The target is an ANR family transcriptional regulator from an unclassified Acidovorax.

Target sequence: MAVEFFLIDAPHTVPVKHAAWQEALARWRIAADRVFQCESWDHSQFERLNQVAVDAKQEADRLEQVARMAWRSAPQSNGNC

Starting antibody Fv, with each chain numbered sequentially: VH: QVQLVQSGAEVKKPGASVKVSCKASGYTFTSHMMHWVRQAPGQGLEWIGYINPSSGRTYYNQKFKNRVTMTRDTSTSTAYMELSRLRSEDTAVYYCARLSYNPEYPTESLDIWGQGTTLTVSS VL: DIQMTQSPSSLSASVGDRVTITCKASQSVSIAAVDALNWYQQKPGKAPKLLIYAASNLQSGVPSRFSGSGSGTDFTLTISPVQAEDFATYYCQQSGPGPPTFGAGTKLELK

Co-folded model of the target and the binder:
Amino acid sequence: MAVEFFLIDAPHTVPVKHAAWQEALARWRIAADRVFQCESWDHSQFERLNQVAVDAKQEADRLEQVARMAWRSAPQSNGNC
Amino acid sequence: QVQLVQSGAEVKKPGASVKVSCKASGYTFTSHMMHWVRQAPGQGLEWIGYINPSSGRTYYNQKFKNRVTMTRDTSTSTAYMELSRLRSEDTAVYYCARLSYNPEYPTESLDIWGQGTTLTVSS
Amino acid sequence: DIQMTQSPSSLSASVGDRVTITCKASQSVSIAAVDALNWYQQKPGKAPKLLIYAASNLQSGVPSRFSGSGSGTDFTLTISPVQAEDFATYYCQQSGPGPPTFGAGTKLELK
Repeated sequence: MAVEFFLIDAPHTVPVKHAAWQEALARWRIAADRVFQCESWDHSQFERLNQVAVDAKQEADRLEQVARMAWRSAPQSNGNC
Repeated sequence: QVQLVQSGAEVKKPGASVKVSCKASGYTFTSHMMHWVRQAPGQGLEWIGYINPSSGRTYYNQKFKNRVTMTRDTSTSTAYMELSRLRSEDTAVYYCARLSYNPEYPTESLDIWGQGTTLTVSS
Repeated sequence: DIQMTQSPSSLSASVGDRVTITCKASQSVSIAAVDALNWYQQKPGKAPKLLIYAASNLQSGVPSRFSGSGSGTDFTLTISPVQAEDFATYYCQQSGPGPPTFGAGTKLELK
């Protein structure tokens, strides 16, 4: 759980959490590509590859939420740049 | 400019064969699957199959049980679809269509279509 | 094979209307955590044109009055507001497990 205010006290963590999310998306895209390129209609092979892709997307979604929560909690007032 | 240009209209008798060409330009021919789809007069779209232009591997709709052959010539960036043992119900417009690549959403969609080739099969 | 049922088969609308076209799959078209459902527009004598991919993503160059929604088995295409150039036939197409299949089409006609 990202604690709103304490994550804000580390503004450099937003770029780290964004990068982690982007890496998880890349892993999902690779896994999904393997599913779409599966030339066999073998149900067991399809189900295995599909589960890898589903799990990768769930992790990417989790990390997206972590990154969005860190951004929302960033200690930044409007217009102070 | 990305485009697919197909061969001209064909009139055939039942029992004959037809070979339709689809010439690609404006993109790397071997980087995208090529699909074939037909449309009978006044009807919807029916998927026939696809070819991987890099490997030559093909996948056909079972409805066309050994009547369809898809090939390509990578030196001319041209895909071909041959349909044999023609019947009157094969009268349709035949389209080639390129499979898209979308790095944001890995899915299969047909983003570029040829102009269509009209086939009429009549006695 | 996944059967795609479009409704309505045809509808009449005036320029400025909001129209909704539905597409139902006989089983989930979700694959690799993607709703693998595409929408195409076809005008008479022309090839189909891709409008929406992966259920809700607008193809480049397509006006924002087109939108897609839905997941799993139930999908909609919405056109709002309808323009004169939108009178055409619309097809959904699934790219989920197995061979690709198309809906039977929905003809949008000028009232």

All structures here are computed models, and the binding outcomes drawn from them are predictions rather than measurements.

Step 1 combines heavy P103W with light V34L/G98I. Light Val34 rests against target Trp28, while heavy Pro103 and light Gly98 only graze target Arg29 and Trp41, respectively. The variant is expected to be a weaker binder than the starting design, which remains the template, the design on which changes are made. The variant cannot be placed reliably on the target, so no contacts explain the result.

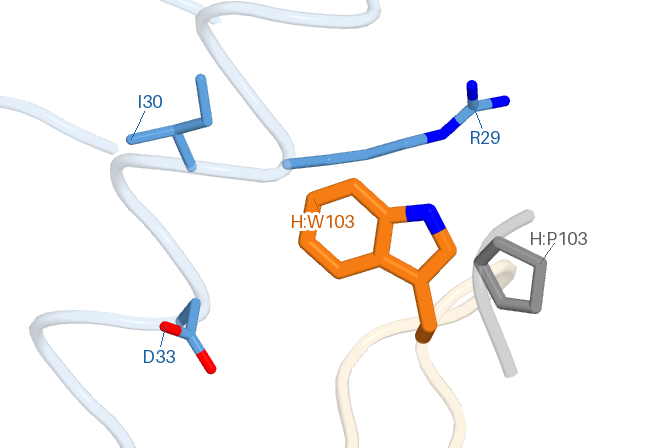
Heavy P103W near target Arg29, Ile30 and Asp33, with the old side chain in gray, the new one in orange and target residues in blue. In every panel, a dashed line is a polar contact in that particular model; the text goes by what most predictions agree on, which may be fewer bonds.

Step 2 makes three changes in CDR-L1, light I31Y/A33G/A36L. Light Ile31 sits against a hydrophobic patch of target Val35, Phe36 and Phe46, light Ala33 meets target Lys57, and light Ala36 has no lasting contact. The calculation disfavors the set and leaves its binding geometry uncertain. Tyrosine may fit the patch poorly, or glycine may make the loop too flexible.

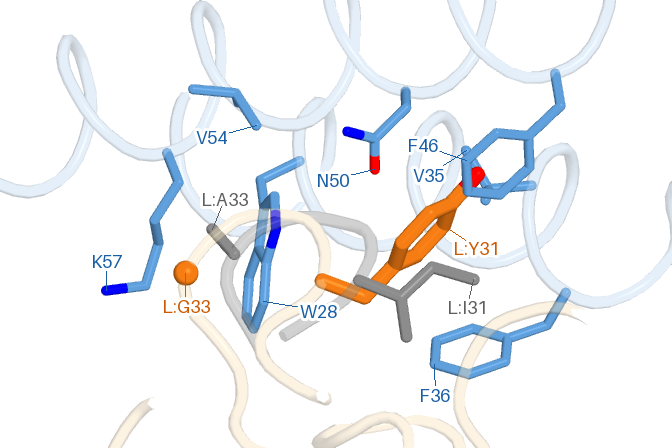
Light I31Y/A33G, overlaid on the template's pose, with target Trp28, Val35, Phe36, Phe46, Asn50, Val54 and Lys57.

Step 3, light I31F/A33Q, replaces the same isoleucine on the patch and the same alanine beside target Lys57. The pair is predicted to destabilize the complex, and no dependable pose emerges. Phenylalanine lacks tyrosine's hydroxyl, so if light position 31 is responsible both times, the rigid ring is a likelier cause than polarity. Both variants also alter light Ala33, however.

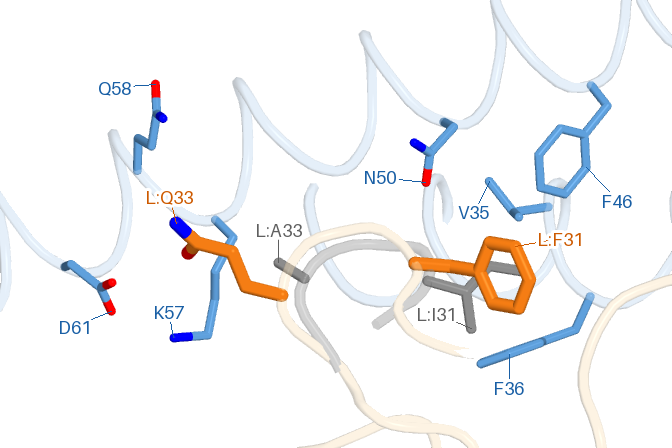
Light I31F/A33Q with target Val35, Phe36, Phe46, Asn50, Lys57, Gln58 and Asp61.

Step 4 joins heavy E104W to light A33L/V34I. Heavy Glu104 lightly brushes target Arg29, and the two light residues lie against target Lys57 and Trp28. A weaker binder is expected. The model does not settle on an arrangement, so the cause is unclear, but adding hydrophobic bulk is evidently not enough to improve the prediction.

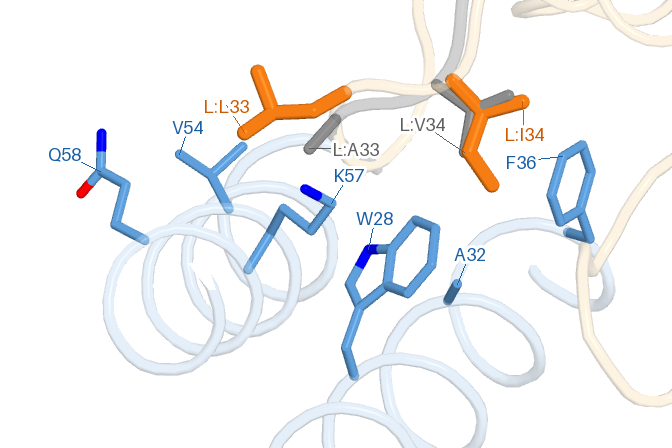
Light A33L/V34I with target Trp28, Ala32, Phe36, Val54, Lys57 and Gln58.

In step 5, heavy Y59H/T107I accompanies light A33Q. Heavy Tyr59 leans on target Glu39, heavy Thr107 just reaches target Phe36, and light Ala33 contacts target Lys57. The combination is disfavored by the calculation, with no trustworthy contacts to inspect. It shares light A33Q with step 3, which casts suspicion on that glutamine without isolating it.

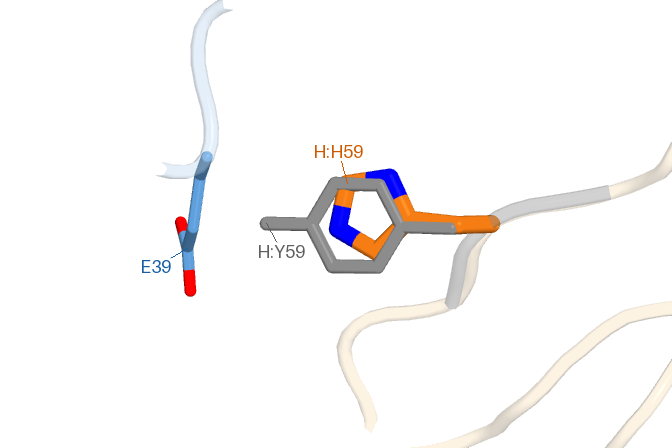
Heavy Y59H, overlaid on the template's pose, beside target Glu39.

Step 6 pairs heavy Y59F with light G98F. The first removes the hydroxyl from the tyrosine against target Glu39, and the second puts a ring on the glycine at the edge of target Trp41. Together they are predicted to destabilize the complex. The pose is unresolved, so the cost could lie in either the lost polar group or the lost backbone freedom of glycine.

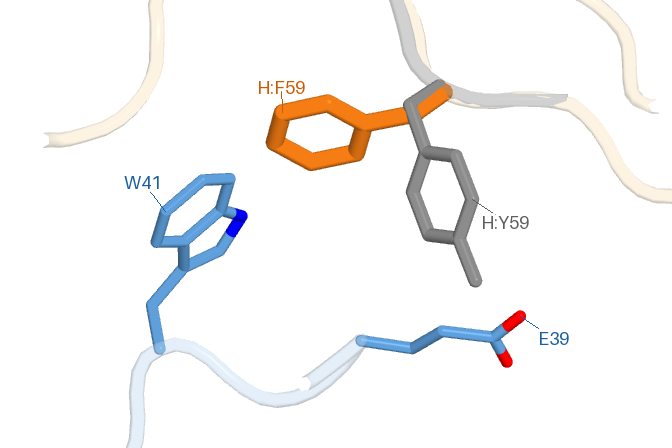
Heavy Y59F, overlaid on the template's pose, with target Glu39 and Trp41.

Step 7 introduces heavy T107Y and light A33I, enlarging the threonine that skims target Phe36 and the alanine against target Lys57. This variant is expected to bind more weakly, and its placement is uncertain. Glycine, glutamine, leucine and isoleucine at light position 33 have now all appeared in disfavored variants. Alanine may suit the site by being compact without glycine's flexibility.

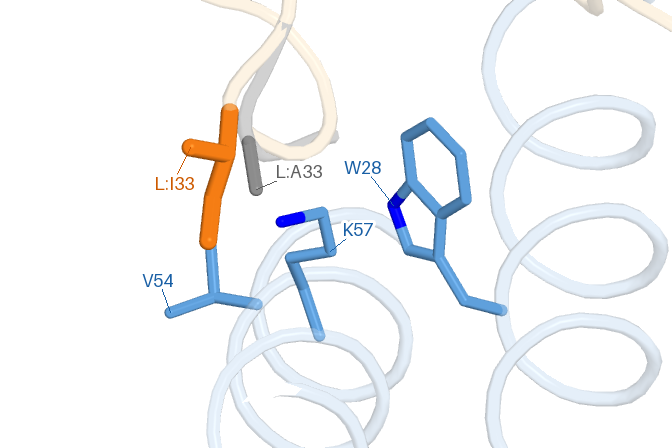
Light A33I with target Trp28, Val54 and Lys57.

Step 8 is light V34M/S95F. The valine lies on target Trp28, whereas the serine has only marginal contact with target Phe36. The calculation disfavors the pair and offers no reliable structure. A short, branched valine may fit the tryptophan better than a longer side chain does, though crowding by the new phenylalanine is also plausible.

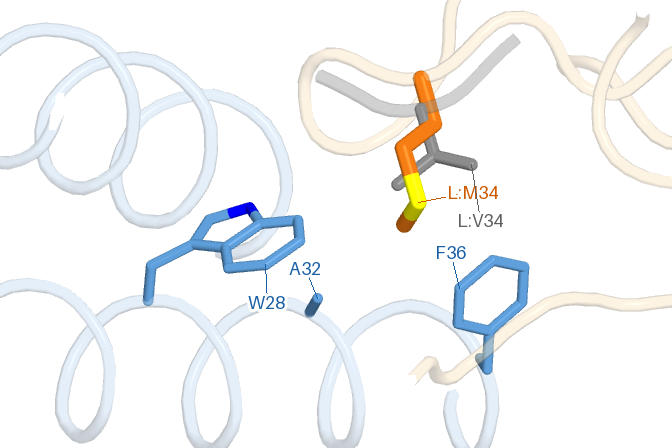
Light V34M with target Trp28, Ala32 and Phe36.

Step 9 changes three consecutive residues, light A32Y/A33I/V34Y. Light Ala32 makes backbone hydrogen bonds with target Trp28 and Asn50 and nestles against target Ala32 and Val35, while its neighbors touch target Lys57 and Trp28. The changes are predicted to destabilize the complex, leaving the starting design as the template. No convincing pose is found. Backbone hydrogen bonds require a close approach, so this stretch probably has little room for three larger side chains.

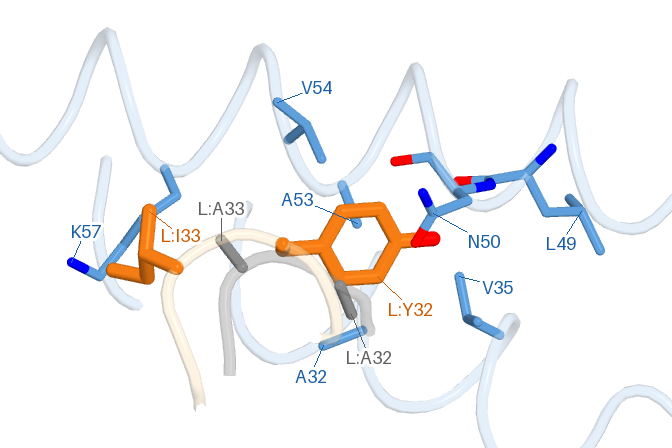
Light A32Y/A33I, overlaid on the template's pose, with target Ala32, Val35, Leu49, Asn50, Ala53, Val54 and Lys57.

Step 10 makes heavy R57Y/P103M. Heavy Arg57 lies along target Glu39 and forms a salt bridge with it, and heavy Pro103 hardly reaches target Arg29. Predicted binding is about the same, so the template is kept. The new tyrosine only grazes target Trp41 and the methionine stays at the fringe of target Arg29, but heavy Tyr101 now settles against target Phe36. That contact may offset the missing salt bridge, or the bridge may contribute little.

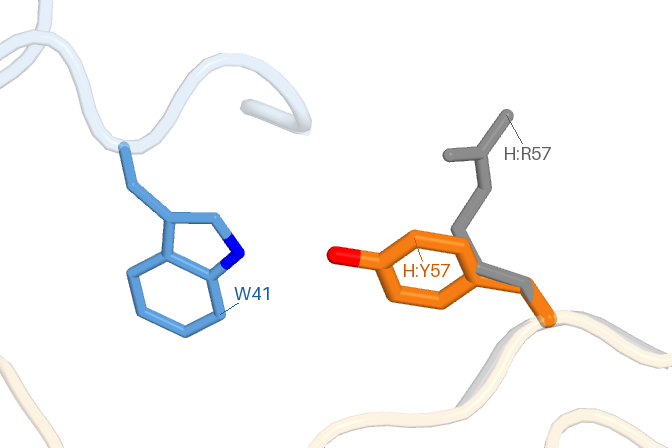
Heavy R57Y near target Trp41, with the template overlaid on the variant's pose.

Step 11 combines heavy E104R with light I31L. The glutamate makes only glancing contact with target Arg29, and the isoleucine covers target Val35, Phe36 and Phe46. The variant is expected to be a stronger binder and becomes the template. Light Leu31 keeps the same partners, while heavy Arg104 hydrogen bonds to target Gln22 and rests against both that residue and target Leu25. Elsewhere, heavy Glu108 gains a salt bridge to target Arg29, and light Ala33 reaches target Val54. Leucine branches farther from the backbone than isoleucine and may fit the patch more comfortably, but the arginine's added reach could equally explain the gain.

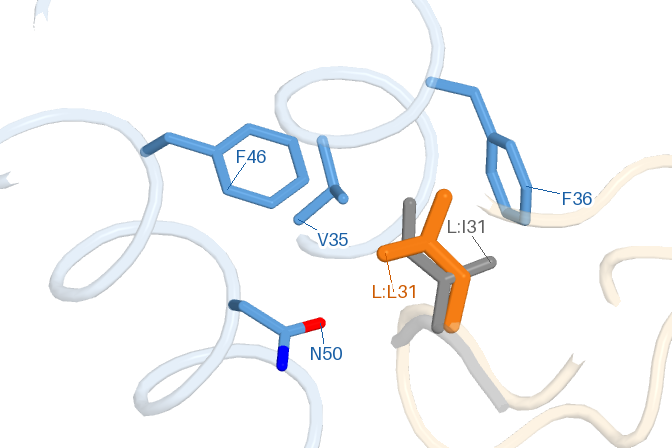
Light I31L with target Val35, Phe36, Phe46 and Asn50.

Step 12 applies heavy M33R/P103R/R104E, which includes a return to glutamate at heavy position 104. In the template, heavy Met33 brushes target Gln37, heavy Pro103 skims target Leu25, Ala26 and Arg29, and heavy Arg104 holds target Gln22 and Leu25. The calculation strongly favors this set, and it is carried forward as the template.

Heavy Arg103 forms a salt bridge with target Asp33, makes a backbone hydrogen bond with target Arg29, and lies against both. Heavy Glu104 also has a backbone hydrogen bond with target Arg29. Heavy Tyr101 now hydrogen bonds to target Asp33 and presses against target Asp33 and Phe36, whereas heavy Arg33 only brushes target Phe36, Gln37 and Glu39. The salt bridge from heavy Glu108 disappears, as do the contacts of heavy Tyr105 with target Trp28 and light Ala32 with target Val35. The network around target Asp33 probably outweighs these losses, since it gives the carboxylate both a countercharge and a hydrogen bond donor, although no change is tested alone.

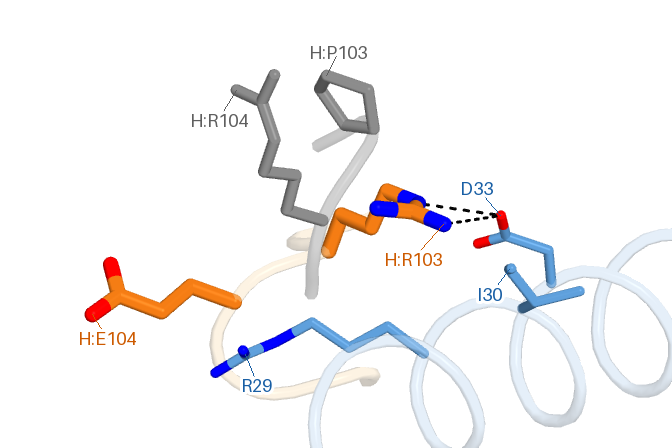
Heavy P103R/R104E with target Arg29, Ile30 and Asp33, with the preceding template overlaid on the variant's pose.

Step 13 brings together heavy Y101F and light A32S/G98F. Heavy Tyr101 hydrogen bonds to target Asp33 and touches target Phe36, light Ala32 sits by target Trp28, Ala32 and Asn50, and light Gly98 just meets target Trp41. The result is predicted to be a weaker binder. Heavy Phe101 keeps the ring contacts but loses the hydrogen bond, and heavy Arg103 no longer lies snugly against target Arg29 and Asp33. Among other gains, light Ser32 adds a hydrogen bond to target Asn50, light Phe98 rests on target Trp41, and heavy Tyr50 and Asn52 pick up contacts with target Glu39. These additions apparently do not repay the disruption around target Asp33.

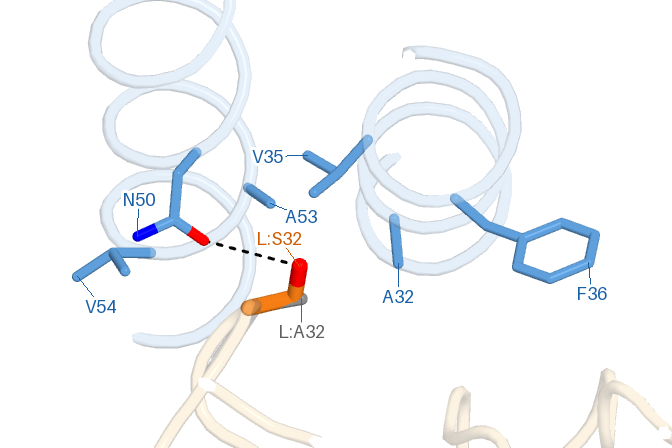
Light A32S with target Ala32, Val35, Phe36, Asn50, Ala53 and Val54.

Step 14 makes heavy R103N/E108I and light L31N. It replaces the arginine paired with target Asp33, the glutamate against target Phe36 and the leucine on the hydrophobic patch. These changes are predicted to destabilize the complex greatly, and the variant has no credible pose. Asparagine is short and neutral, so it cannot reproduce the salt bridge, and its polar amide is a poor substitute for leucine. Two anchoring sites are probably weakened at once.

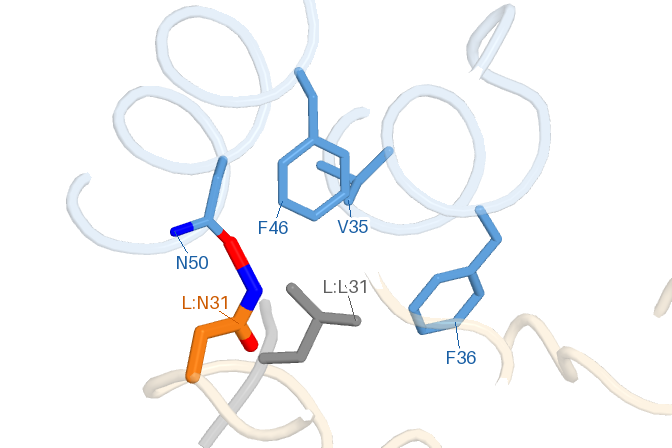
Light L31N with target Val35, Phe36, Phe46 and Asn50.

Step 15 combines heavy E108K with light L31M/P100W. Heavy Glu108 touches target Phe36, light Leu31 spans the hydrophobic patch, and light Pro100 has no persistent target partner. The set is disfavored by the calculation. The lysine still meets target Phe36, the methionine keeps target Phe36 and Phe46 but loses Val35, and the tryptophan finds no steady contact. Heavy Arg33, Tyr50 and Arg57 gain contacts with target Gln37, Ser40 and Trp41, respectively, but heavy Tyr101 lets go of target Asp33 and Phe36. That release and the thinner coverage of the patch may account for the outcome.

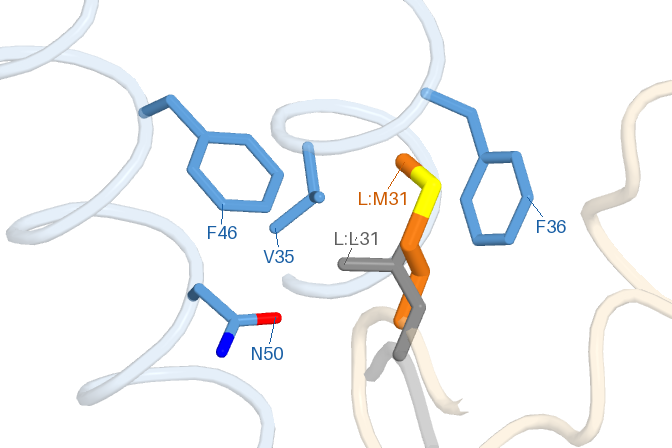
Light L31M with target Val35, Phe36, Phe46 and Asn50.

Step 16 joins heavy T107S/E108N to light P100W. The threonine grazes target Phe36, the glutamate rests on it, and the proline has no regular contact. A weaker binder is expected, and the template stands. The replacements touch much the same surface as before, and heavy Arg33, Asn52 and Pro106 gain contacts, yet heavy Tyr101 again loses target Asp33 and Phe36. This step and the previous one both replace heavy Glu108 and introduce light Trp100, so either change might displace the tyrosine indirectly.

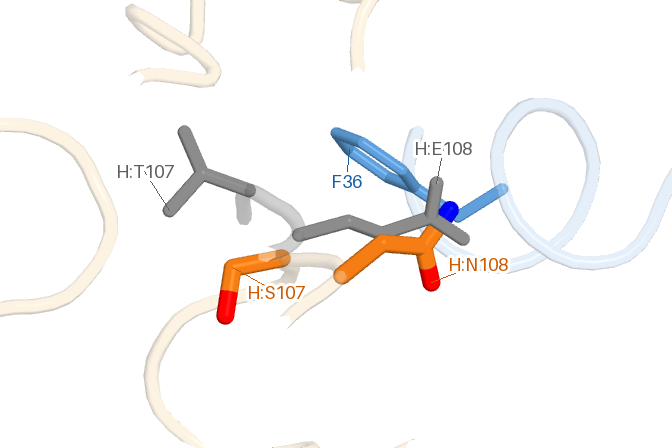
Heavy T107S/E108N beside target Phe36.

The best design overall is the template from step 12, which differs from the start by heavy M33R/P103R and light I31L. It is expected to be a far stronger binder than the start, and its interface is modeled with moderate confidence.

Its sequence is: VH: QVQLVQSGAEVKKPGASVKVSCKASGYTFTSHRMHWVRQAPGQGLEWIGYINPSSGRTYYNQKFKNRVTMTRDTSTSTAYMELSRLRSEDTAVYYCARLSYNREYPTESLDIWGQGTTLTVSS VL: DIQMTQSPSSLSASVGDRVTITCKASQSVSLAAVDALNWYQQKPGKAPKLLIYAASNLQSGVPSRFSGSGSGTDFTLTISPVQAEDFATYYCQQSGPGPPTFGAGTKLELK

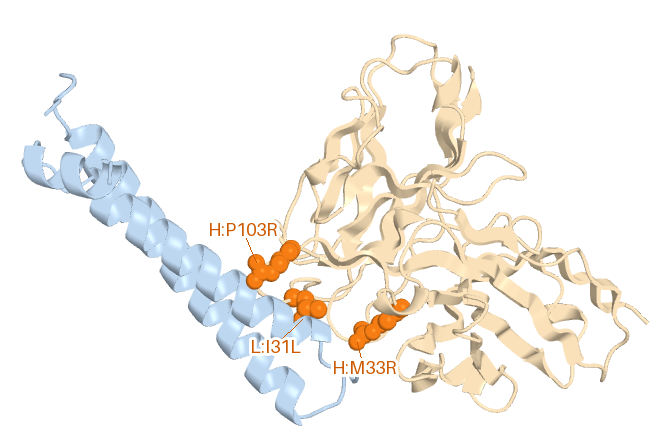
The whole final complex, with the target in pale blue, the binder in pale orange and the side chains that differ from the start as orange spheres.

Against this target, the predictions favor a polar network beside a closely fitted hydrophobic contact. For the network, they favor a long, positive arginine at heavy 103 and a tyrosine, with its hydroxyl, at heavy 101, both engaging target Asp33, supported by backbone hydrogen bonds with target Arg29. For the patch of target Val35, Phe36 and Phe46, they favor a branched aliphatic residue at light 31, with leucine in the best design. Variants with aromatic residues, asparagine or methionine there are disfavored.

Around these sites, the favored design keeps small alanines at light 32 and 33, light Val34 and heavy Pro106 against target Trp28, and heavy Glu108 against target Phe36. On the target's loop, heavy Asn52 and Arg57 supply polar partners for Glu39, though the arginine appears replaceable, and heavy Tyr50 and light Pro99 meet target Trp41.

The predictions argue against adding bulk at light 32 to 34, and against gaining peripheral contacts at the expense of those with target Asp33. Because every step changes several residues, these preferences are firmer for the combinations than for any single position.